User: Which surface of the target does this minibinder cover? The target is a ChsH2 C-terminal OB-fold domain-containing protein from Actinomycetota, possibly just one domain of it.

Target sequence: MTFEMGEETRQVQGMWDISTYNYLINGAGLRLLVDSMKEKKIRGIKCPQCQAVYVPGPTFCRKCYIDIDEVVEVADTGVVMAYTVEMSDVRGNPLDNPRLSAMIKLDGADTWIIGTIAGFDWKDAKVGMKVKTIWVNEPVGSLADIDRFEVIQE

Starting binder: AFINPELILIFQSLLDDSLRILYKNKDDKAKRRKIIVHVKDFFNDFMQNALREGLITPSEAEIFMLYFNSQLATIA

Structure prediction before any mutation:
Amino acid sequence: MTFEMGEETRQVQGMWDISTYNYLINGAGLRLLVDSMKEKKIRGIKCPQCQAVYVPGPTFCRKCYIDIDEVVEVADTGVVMAYTVEMSDVRGNPLDNPRLSAMIKLDGADTWIIGTIAGFDWKDAKVGMKVKTIWVNEPVGSLADIDRFEVIQE
Amino acid sequence: AFINPELILIFQSLLDDSLRILYKNKDDKAKRRKIIVHVKDFFNDFMQNALREGLITPSEAEIFMLYFNSQLATIA
């Protein structure tokens, strides 16, 4: 089956430079998110029925089972919900500065995103830490436009 | 350094597609259960492939699977 022209959802094909796998992806809500990053902003979609704010924003509410389309902006600050400490890179070389891979709940969102936290002593890491987004200087509309997250002083 | 941002994009898009299929089949309990098994197997294979190719660390894979399980639990 082929899609007819004019579908609201666009398929995005991703390729890994070193990967043997290719995936056909379809992510209108992810497109909204990466497009907002061009402005150093984070946007999601709100359900008008239960008021849940999704980031990235799906086109349906998982609780109310309705289609949703109300775009809202959330903060680029948030709270660490879970994390792991990265002691080595993907090749197994020790990192001079260990960092966190974390699930972060952005202020104003009811869902979590995945990000890297750096720039602090990993031994001080704990669930509930507050973090802020550090944006690249010239965002292009990519998840890489978030350079990292950093801990906010209490 | 961060988790590979292209991997995050692909992972989240595949997950959104899986959740949409579950949403479209909410009234067919037997089919929904089969879809859940297939989705779990697919994402386990996805993570194993990413690990094998050296695209992520074991710690990063752990975060992806925690996220996956949390999102799958929201579609009841």

Model: It covers a face made mostly of strands and loops. The binder's first helix runs from target Leu143 and Leu30 toward target Phe60, Arg62 and Tyr65, while its third helix lies across target Thr84, Met103, Trp112 and Ile114. All structures and effects here are computed, and none is confirmed by experiment.

User: Does Leu7Gln + Leu9Phe + Glu60Tyr make this binder stickier?

Model: No, it is predicted to be about equally sticky, so the starting design remains the current lead. Binder position 7 has no steady contact either way, and Phe9 keeps target Leu30 but loses Ile25. Tyr60 gives up a backbone hydrogen bond to target Glu86, along with a close approach of like charges, and rests against target Ser101 and Ile114. The binder shifts, and gains may offset losses.

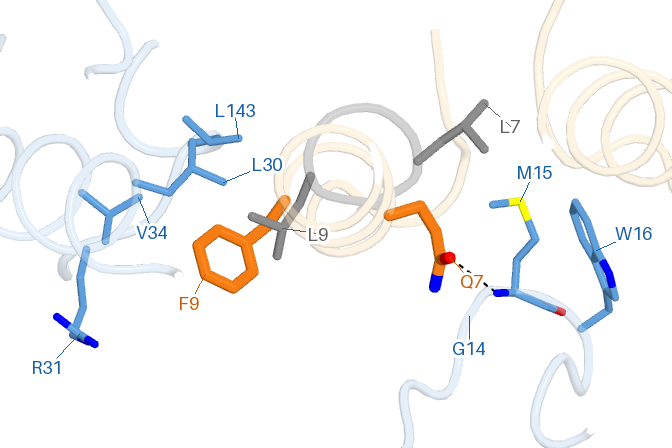
Leu9Phe and Leu7Gln near target Trp16, Leu30 and Leu143, with old side chains gray, new ones orange and target residues blue. These views use one predicted model apiece and draw its polar contacts as dashes; the text goes by what most predictions agree on, which may be fewer bonds.

User: Is Phe2Met + Leu7Asp + Leu55Tyr bad news for binding?

Model: No, the prediction is neutral, and the current lead stays. Phe2 lies against target Thr116, Asp147 and Arg148, whereas Met2 only grazes target Arg99 in a shifted pose. Asp7 gains a hydrogen bond to target Trp16, and Tyr55 trades target Ile18 for Trp16 and Asp17. These new contacts may make up for those the phenyl ring provided.

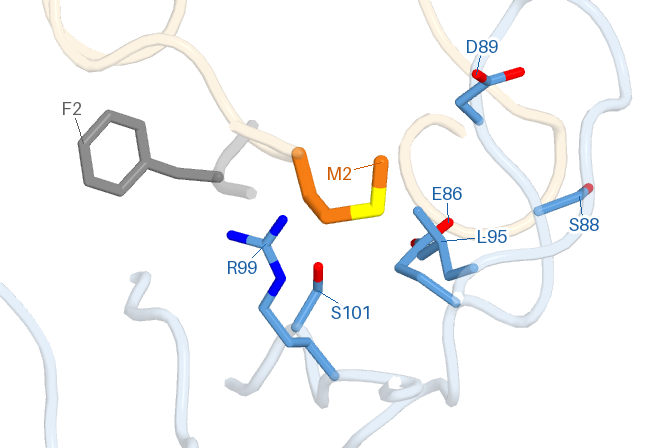
Phe2Met near target Glu86 and Arg99, with the old binder laid onto the new pose.

User: How would you rate Ile10Leu?

Model: Beneficial, according to the prediction, and this mutant becomes the current lead. Ile10 only brushes target Tyr23 and Ile25, while Leu10 settles against target Trp16 and Tyr21. Leucine branches farther from the backbone, which plausibly helps it reach these aromatic rings, and it also suits a helix better. Elsewhere, binder Tyr23 gains a hydrogen bond to the backbone of target Asp67, and binder Arg32 gains one to target Tyr65.

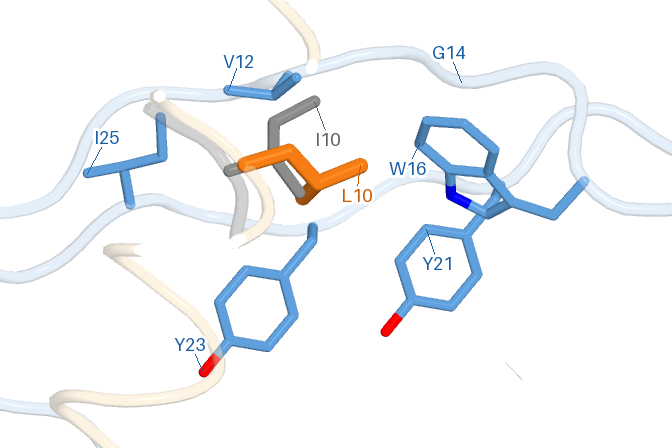
Ile10Leu among target Trp16, Tyr21, Tyr23 and Ile25.

User: What's the likely effect of Tyr67Trp?

Model: A large predicted loss in binding, so it is dropped. Tyr67 sits against target Met103, Trp112 and Ile114 and hydrogen bonds to the Trp112 backbone. Trp67 keeps only Met103 and Ile114. The pose shifts, and binder Ile3 loses its backbone hydrogen bond to target Thr116. The bulkier ring may not fit without displacing the binder.

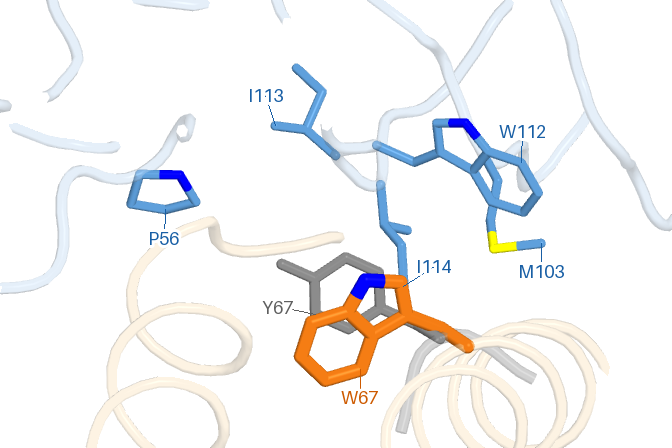
Tyr67Trp beside target Met103, Trp112 and Ile114.

User: Does Leu19Phe + Arg32Ala + Ile75Val outperform the current lead?

Model: No, it is predicted to underperform badly and is set aside. Phe19 adds target Phe60 to the contact Leu19 makes with target Arg62. However, Ala32 cannot make the arginine's hydrogen bond to target Tyr65, and Val75 only skims Tyr65, where Ile75 holds both it and Arg62. The binder moves. A looser grip around Tyr65 is a plausible cause, though no one substitution can be blamed.

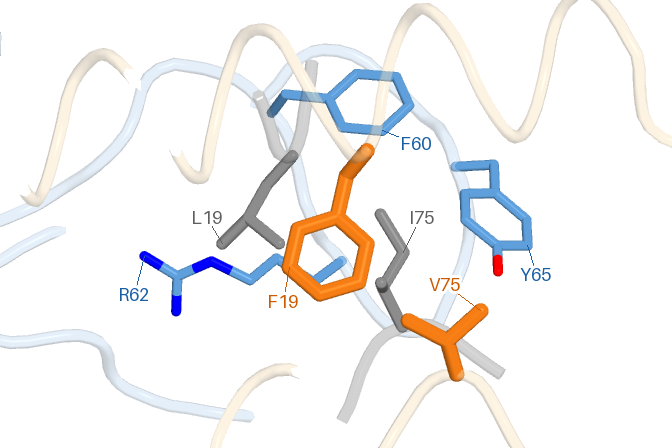
Leu19Phe and Ile75Val around target Phe60, Arg62 and Tyr65.

User: Does Thr74Asn make the binder stickier?

Model: No, it comes out much less sticky in the prediction and is not kept. In the current lead, Thr74 hydrogen bonds to target Arg62, while Asn74 finds no steady partner. Binder Tyr23 also loses its hydrogen bonds to target Asp67. Both side chains are polar, so the exact placement of threonine's hydroxyl probably matters.

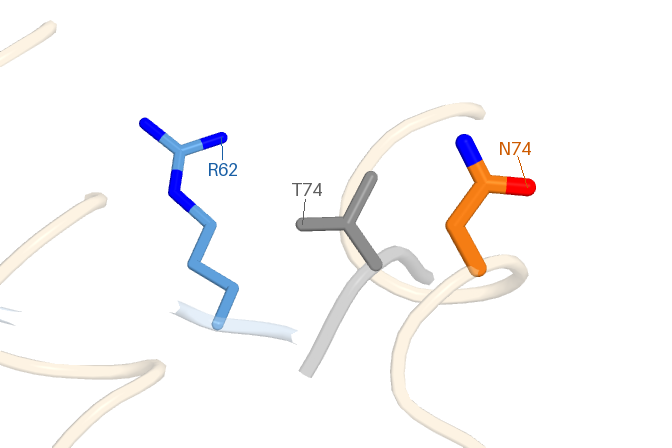
Thr74Asn next to target Arg62.

User: Is Phe42Ile bad news for binding?

Model: Yes, predicted binding suffers, so Phe42 stays. Neither residue touches the target steadily, and direct contacts do not explain the result. Binder Leu9 loses target Leu143, and binder Tyr23 loses its bond to the target Asp67 backbone. Perhaps the ring in the second helix helps position the first.

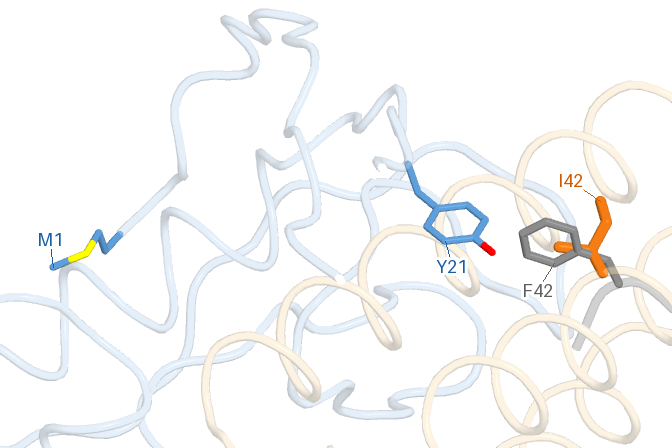
Phe42Ile with target Met1 and Tyr21.

User: How does Ala76Leu rate?

Model: Neutral, most likely, going by the prediction, and the current lead is unchanged. Ala76, the binder's last residue, just grazes target Tyr65, and Leu76 makes no lasting contact, so the larger side chain seems to find nothing to bury against. Binder Tyr67 loses its hydrogen bond to target Trp112 with no evident net cost, suggesting that this bond alone does not explain the Tyr67Trp result.

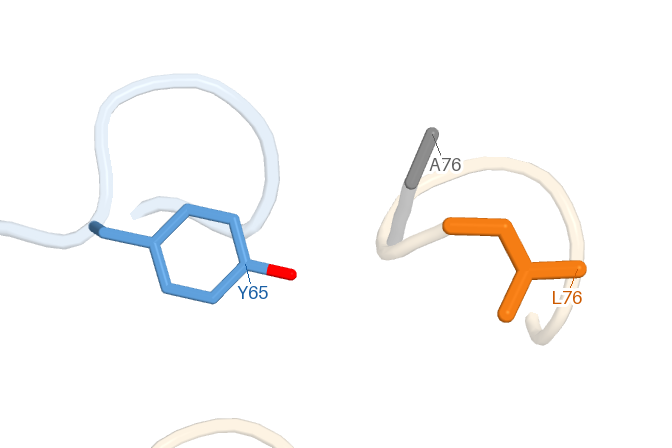
Ala76Leu near target Tyr65.

User: What should I expect from Ile63Val?

Model: A loss in predicted binding, so Ile63 is retained. From the third helix, it reaches target Tyr83, Thr84, Ser101, Ala102 and Ile114. Valine, one carbon smaller, loses Tyr83 and Ala102 and probably leaves this hollow underfilled. A new salt bridge from binder Arg20 to target Asp67 does not make up the difference.

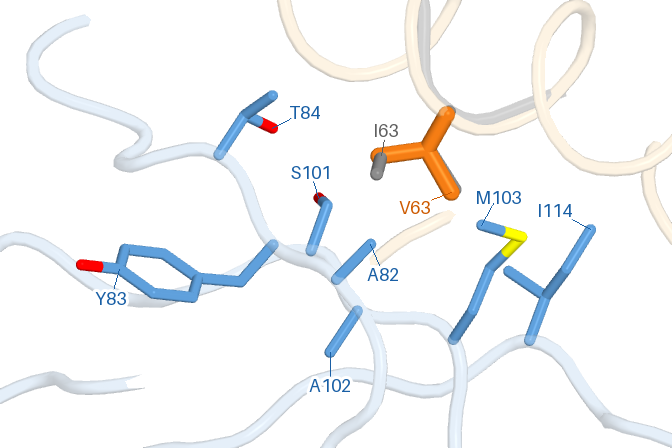
Ile63Val against target Tyr83, Thr84, Ser101, Ala102 and Ile114.

User: Does Leu9Tyr + Ile63Phe + Phe64Ile beat the current lead?

Model: No, it falls far behind in the prediction and is discarded. Tyr9 keeps the leucine's contacts with target Leu30 and Leu143 and adds Pro56 and Ile113. Phe63 moves toward target Ala82 and Met103, leaving Ser101, Ala102 and Ile114, while Ile64 loses the contact Phe64 has with Ile114. The pose shifts and binder Ile3 loses its bond to target Thr116. Poorer seating of the third helix could be responsible, but the three effects cannot be separated.

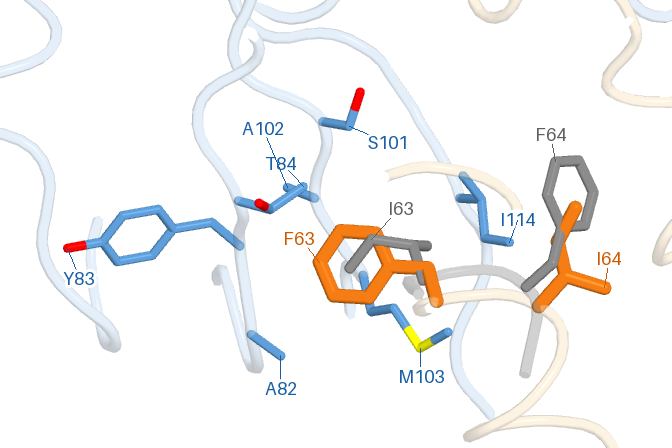
Ile63Phe and Phe64Ile over target Ala82, Thr84, Met103 and Ile114.

User: Is the binder stickier with Ile75Val alone?

Model: No, it is modelled as less sticky, so Ile75 stays. Val75 still touches target Arg62 but loses both the packing and the backbone hydrogen bond that Ile75 has with target Tyr65. Far away, binder Ile3 loses target Ser101 and Thr116. The longer side chain seems to help secure this end, so this substitution may account for part of the loss with Leu19Phe + Arg32Ala + Ile75Val.

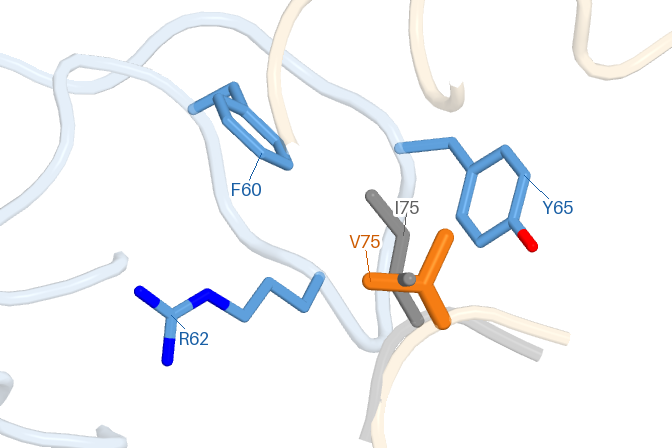
Ile75Val beside target Phe60, Arg62 and Tyr65.

User: Is Phe2Gly + Phe64Tyr + Ser70Ala bad news?

Model: No, good news: predicted binding rises, and this mutant becomes the current lead, with Leu10 carried along. Gly2 gives up the ring's packing against target Arg99, Thr116, Ala118 and Arg148, only brushing the first two. Tyr64 keeps target Ile114, and Ala70 keeps target Trp112. Binder Ile8, Thr57 and Ser59 gain packing with target Ile114, Glu86 and Thr84, respectively. Alanine favors a helix more than serine does, and glycine may let the chain settle, but none of the three can be credited individually.

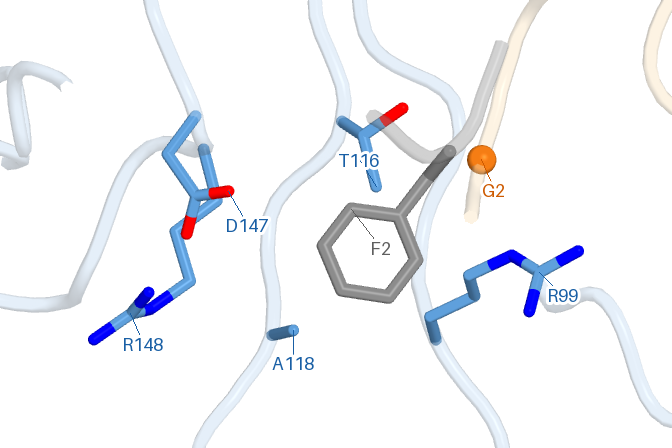
Phe2Gly near target Arg99, Thr116, Ala118 and Arg148.

User: How would you rate Leu10Asn + Arg20Ile + Ser59Ile?

Model: Very harmful, by the prediction, so none is adopted. Leu10 now rests on target Trp16 and Tyr23, whereas polar Asn10 leaves both, touching target Tyr21 and hydrogen bonding to the target Ile18 backbone. Ile20 loses the arginine's hydrogen bond to target Thr59 and most of its contact with Phe60. Ile59 still touches target Thr84 but lacks the backbone hydrogen bond seen with Ser59. Any of these losses could contribute.

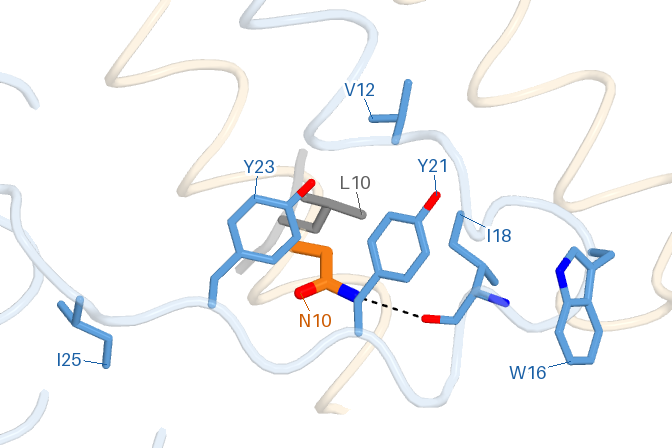
Leu10Asn among target Trp16, Ile18, Tyr21 and Tyr23.

User: What's the likely effect of Glu62Gln + Ile63Phe + Ala70Gln?

Model: A large drop in computed binding, so the current lead stands. Gln62 loses the glutamate's contact with target Thr84, while Gln70 still touches target Trp112. Phe63 again gains target Ala82 and Met103 and loses Ile114, and the binder shifts. Both mutants carrying Phe63 fare badly, which suggests the ring is too bulky here, although it is never tested alone.

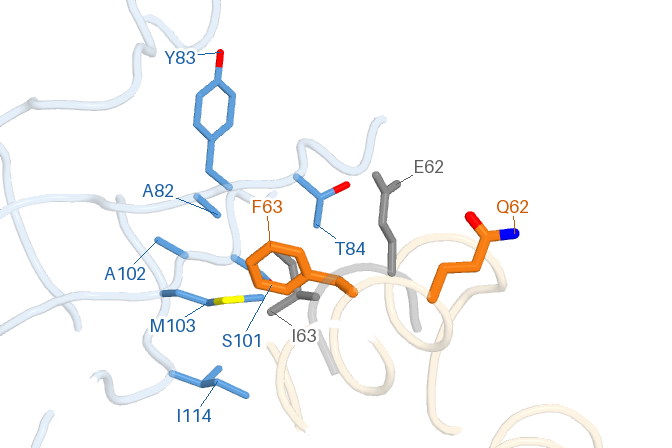
Ile63Phe and Glu62Gln over target Ala82, Thr84, Met103 and Ile114.

User: Does Ile3Val outperform the current lead?

Model: No, it is predicted to underperform and is not kept. Ile3, in the binder's opening loop, packs against target Ser101 and makes a backbone hydrogen bond to target Thr116. Val3 merely brushes Thr116. Valine has the same backbone groups, so the larger side chain probably holds the loop where that bond can form.

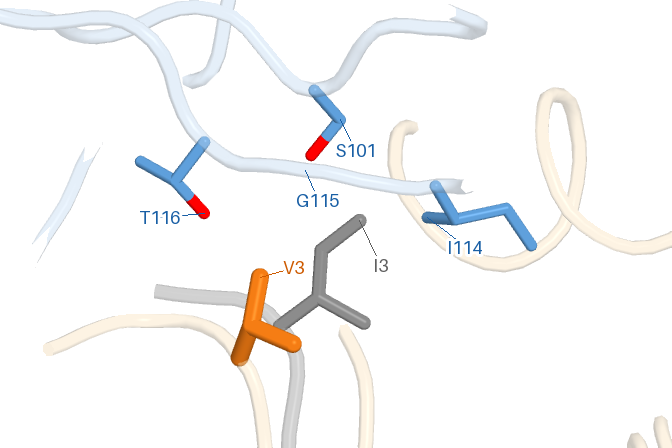
Ile3Val beside target Ser101, Ile114 and Thr116.

User: Does Ile8Gln make the binder stickier?

Model: No, the predicted stickiness is about the same, and Ile8 remains. It packs against target Ile114 and Leu143, while Gln8 keeps Leu143 and hydrogen bonds to the Ile114 backbone. Farther along the helix, binder Leu10, Leu14 and Asp17 lose target Tyr23. The site seems to accept a polar side chain that finds a partner.

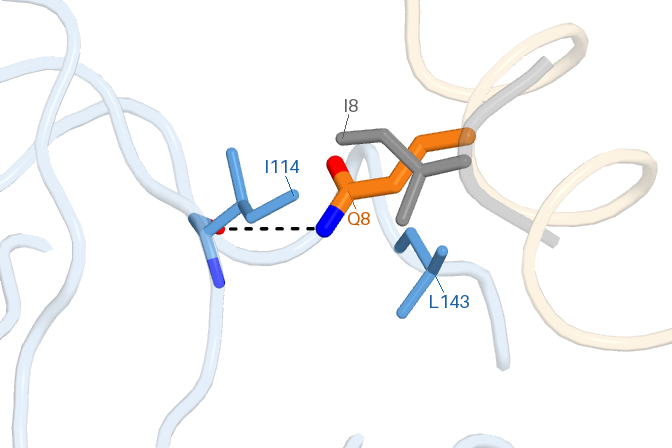
Ile8Gln next to target Ile114 and Leu143.

User: Is Leu19Ala + Arg32Leu + Glu60Asp bad news for binding?

Model: Yes, predicted binding suffers severely, and the mutant is dropped. In the current lead, Leu19 packs against target Arg62, Arg32 hydrogen bonds to target Tyr65, and Glu60 makes a backbone hydrogen bond to target Glu86. The mutant has no reliable placement on the target, so its contacts cannot be read. Shortening Leu19 and removing the polar tip of Arg32 could weaken the same patch, but that is only an inference.

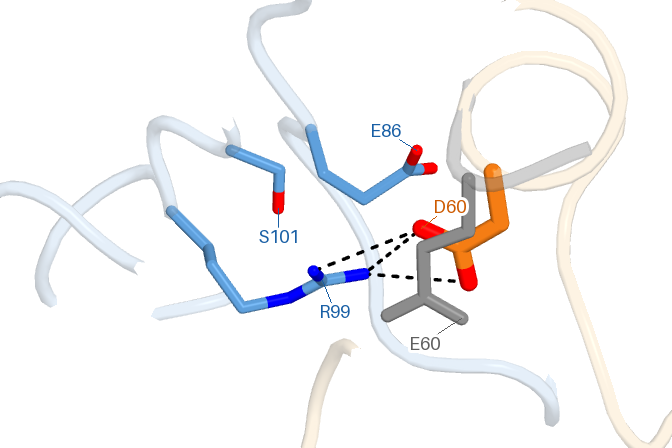
Glu60Asp near target Glu86, Arg99 and Ser101.

User: Which design is best overall, and what does this target want?

Model: The best carries Phe2Gly + Ile10Leu + Phe64Tyr + Ser70Ala. It is predicted to bind far better than the starting design, with a confidently modelled interface.

Final binder: AGINPELILLFQSLLDDSLRILYKNKDDKAKRRKIIVHVKDFFNDFMQNALREGLITPSEAEIYMLYFNAQLATIA

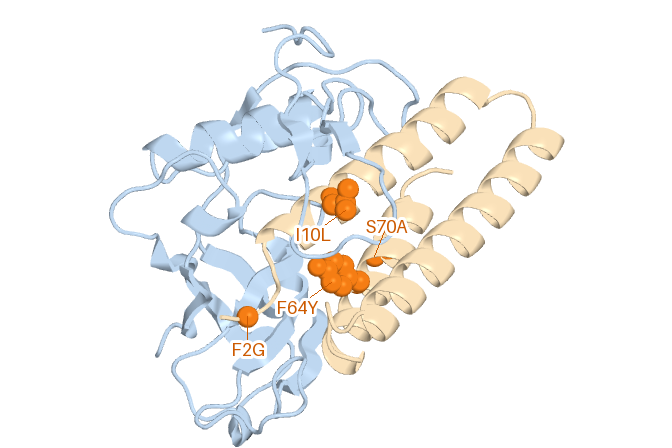
The final complex, with the target pale blue, the binder pale orange and side chains that differ from the start as orange spheres.

The predictions favor closely fitted hydrophobic side chains: binder Leu10 on the aromatic patch around target Trp16, Ile3 against target Ser101, Ile63 between target Tyr83 and Ile114, and Ile75 against target Tyr65. They also favor Tyr67 over target Met103 and Ile114, Thr74 hydrogen bonding to target Arg62, and Phe42 despite its lack of steady contact. Support for binder Leu19, Arg20, Arg32, an aromatic residue at 64 and a small one at 70 is weaker, because those positions change only in combination.

Binder positions 2, 7, 8 and 76 appear more tolerant. The predictions argue against trimming Ile3, Ile63 or Ile75 to valine, replacing Thr74 with asparagine, enlarging Tyr67 to tryptophan and, less certainly, putting phenylalanine at 63.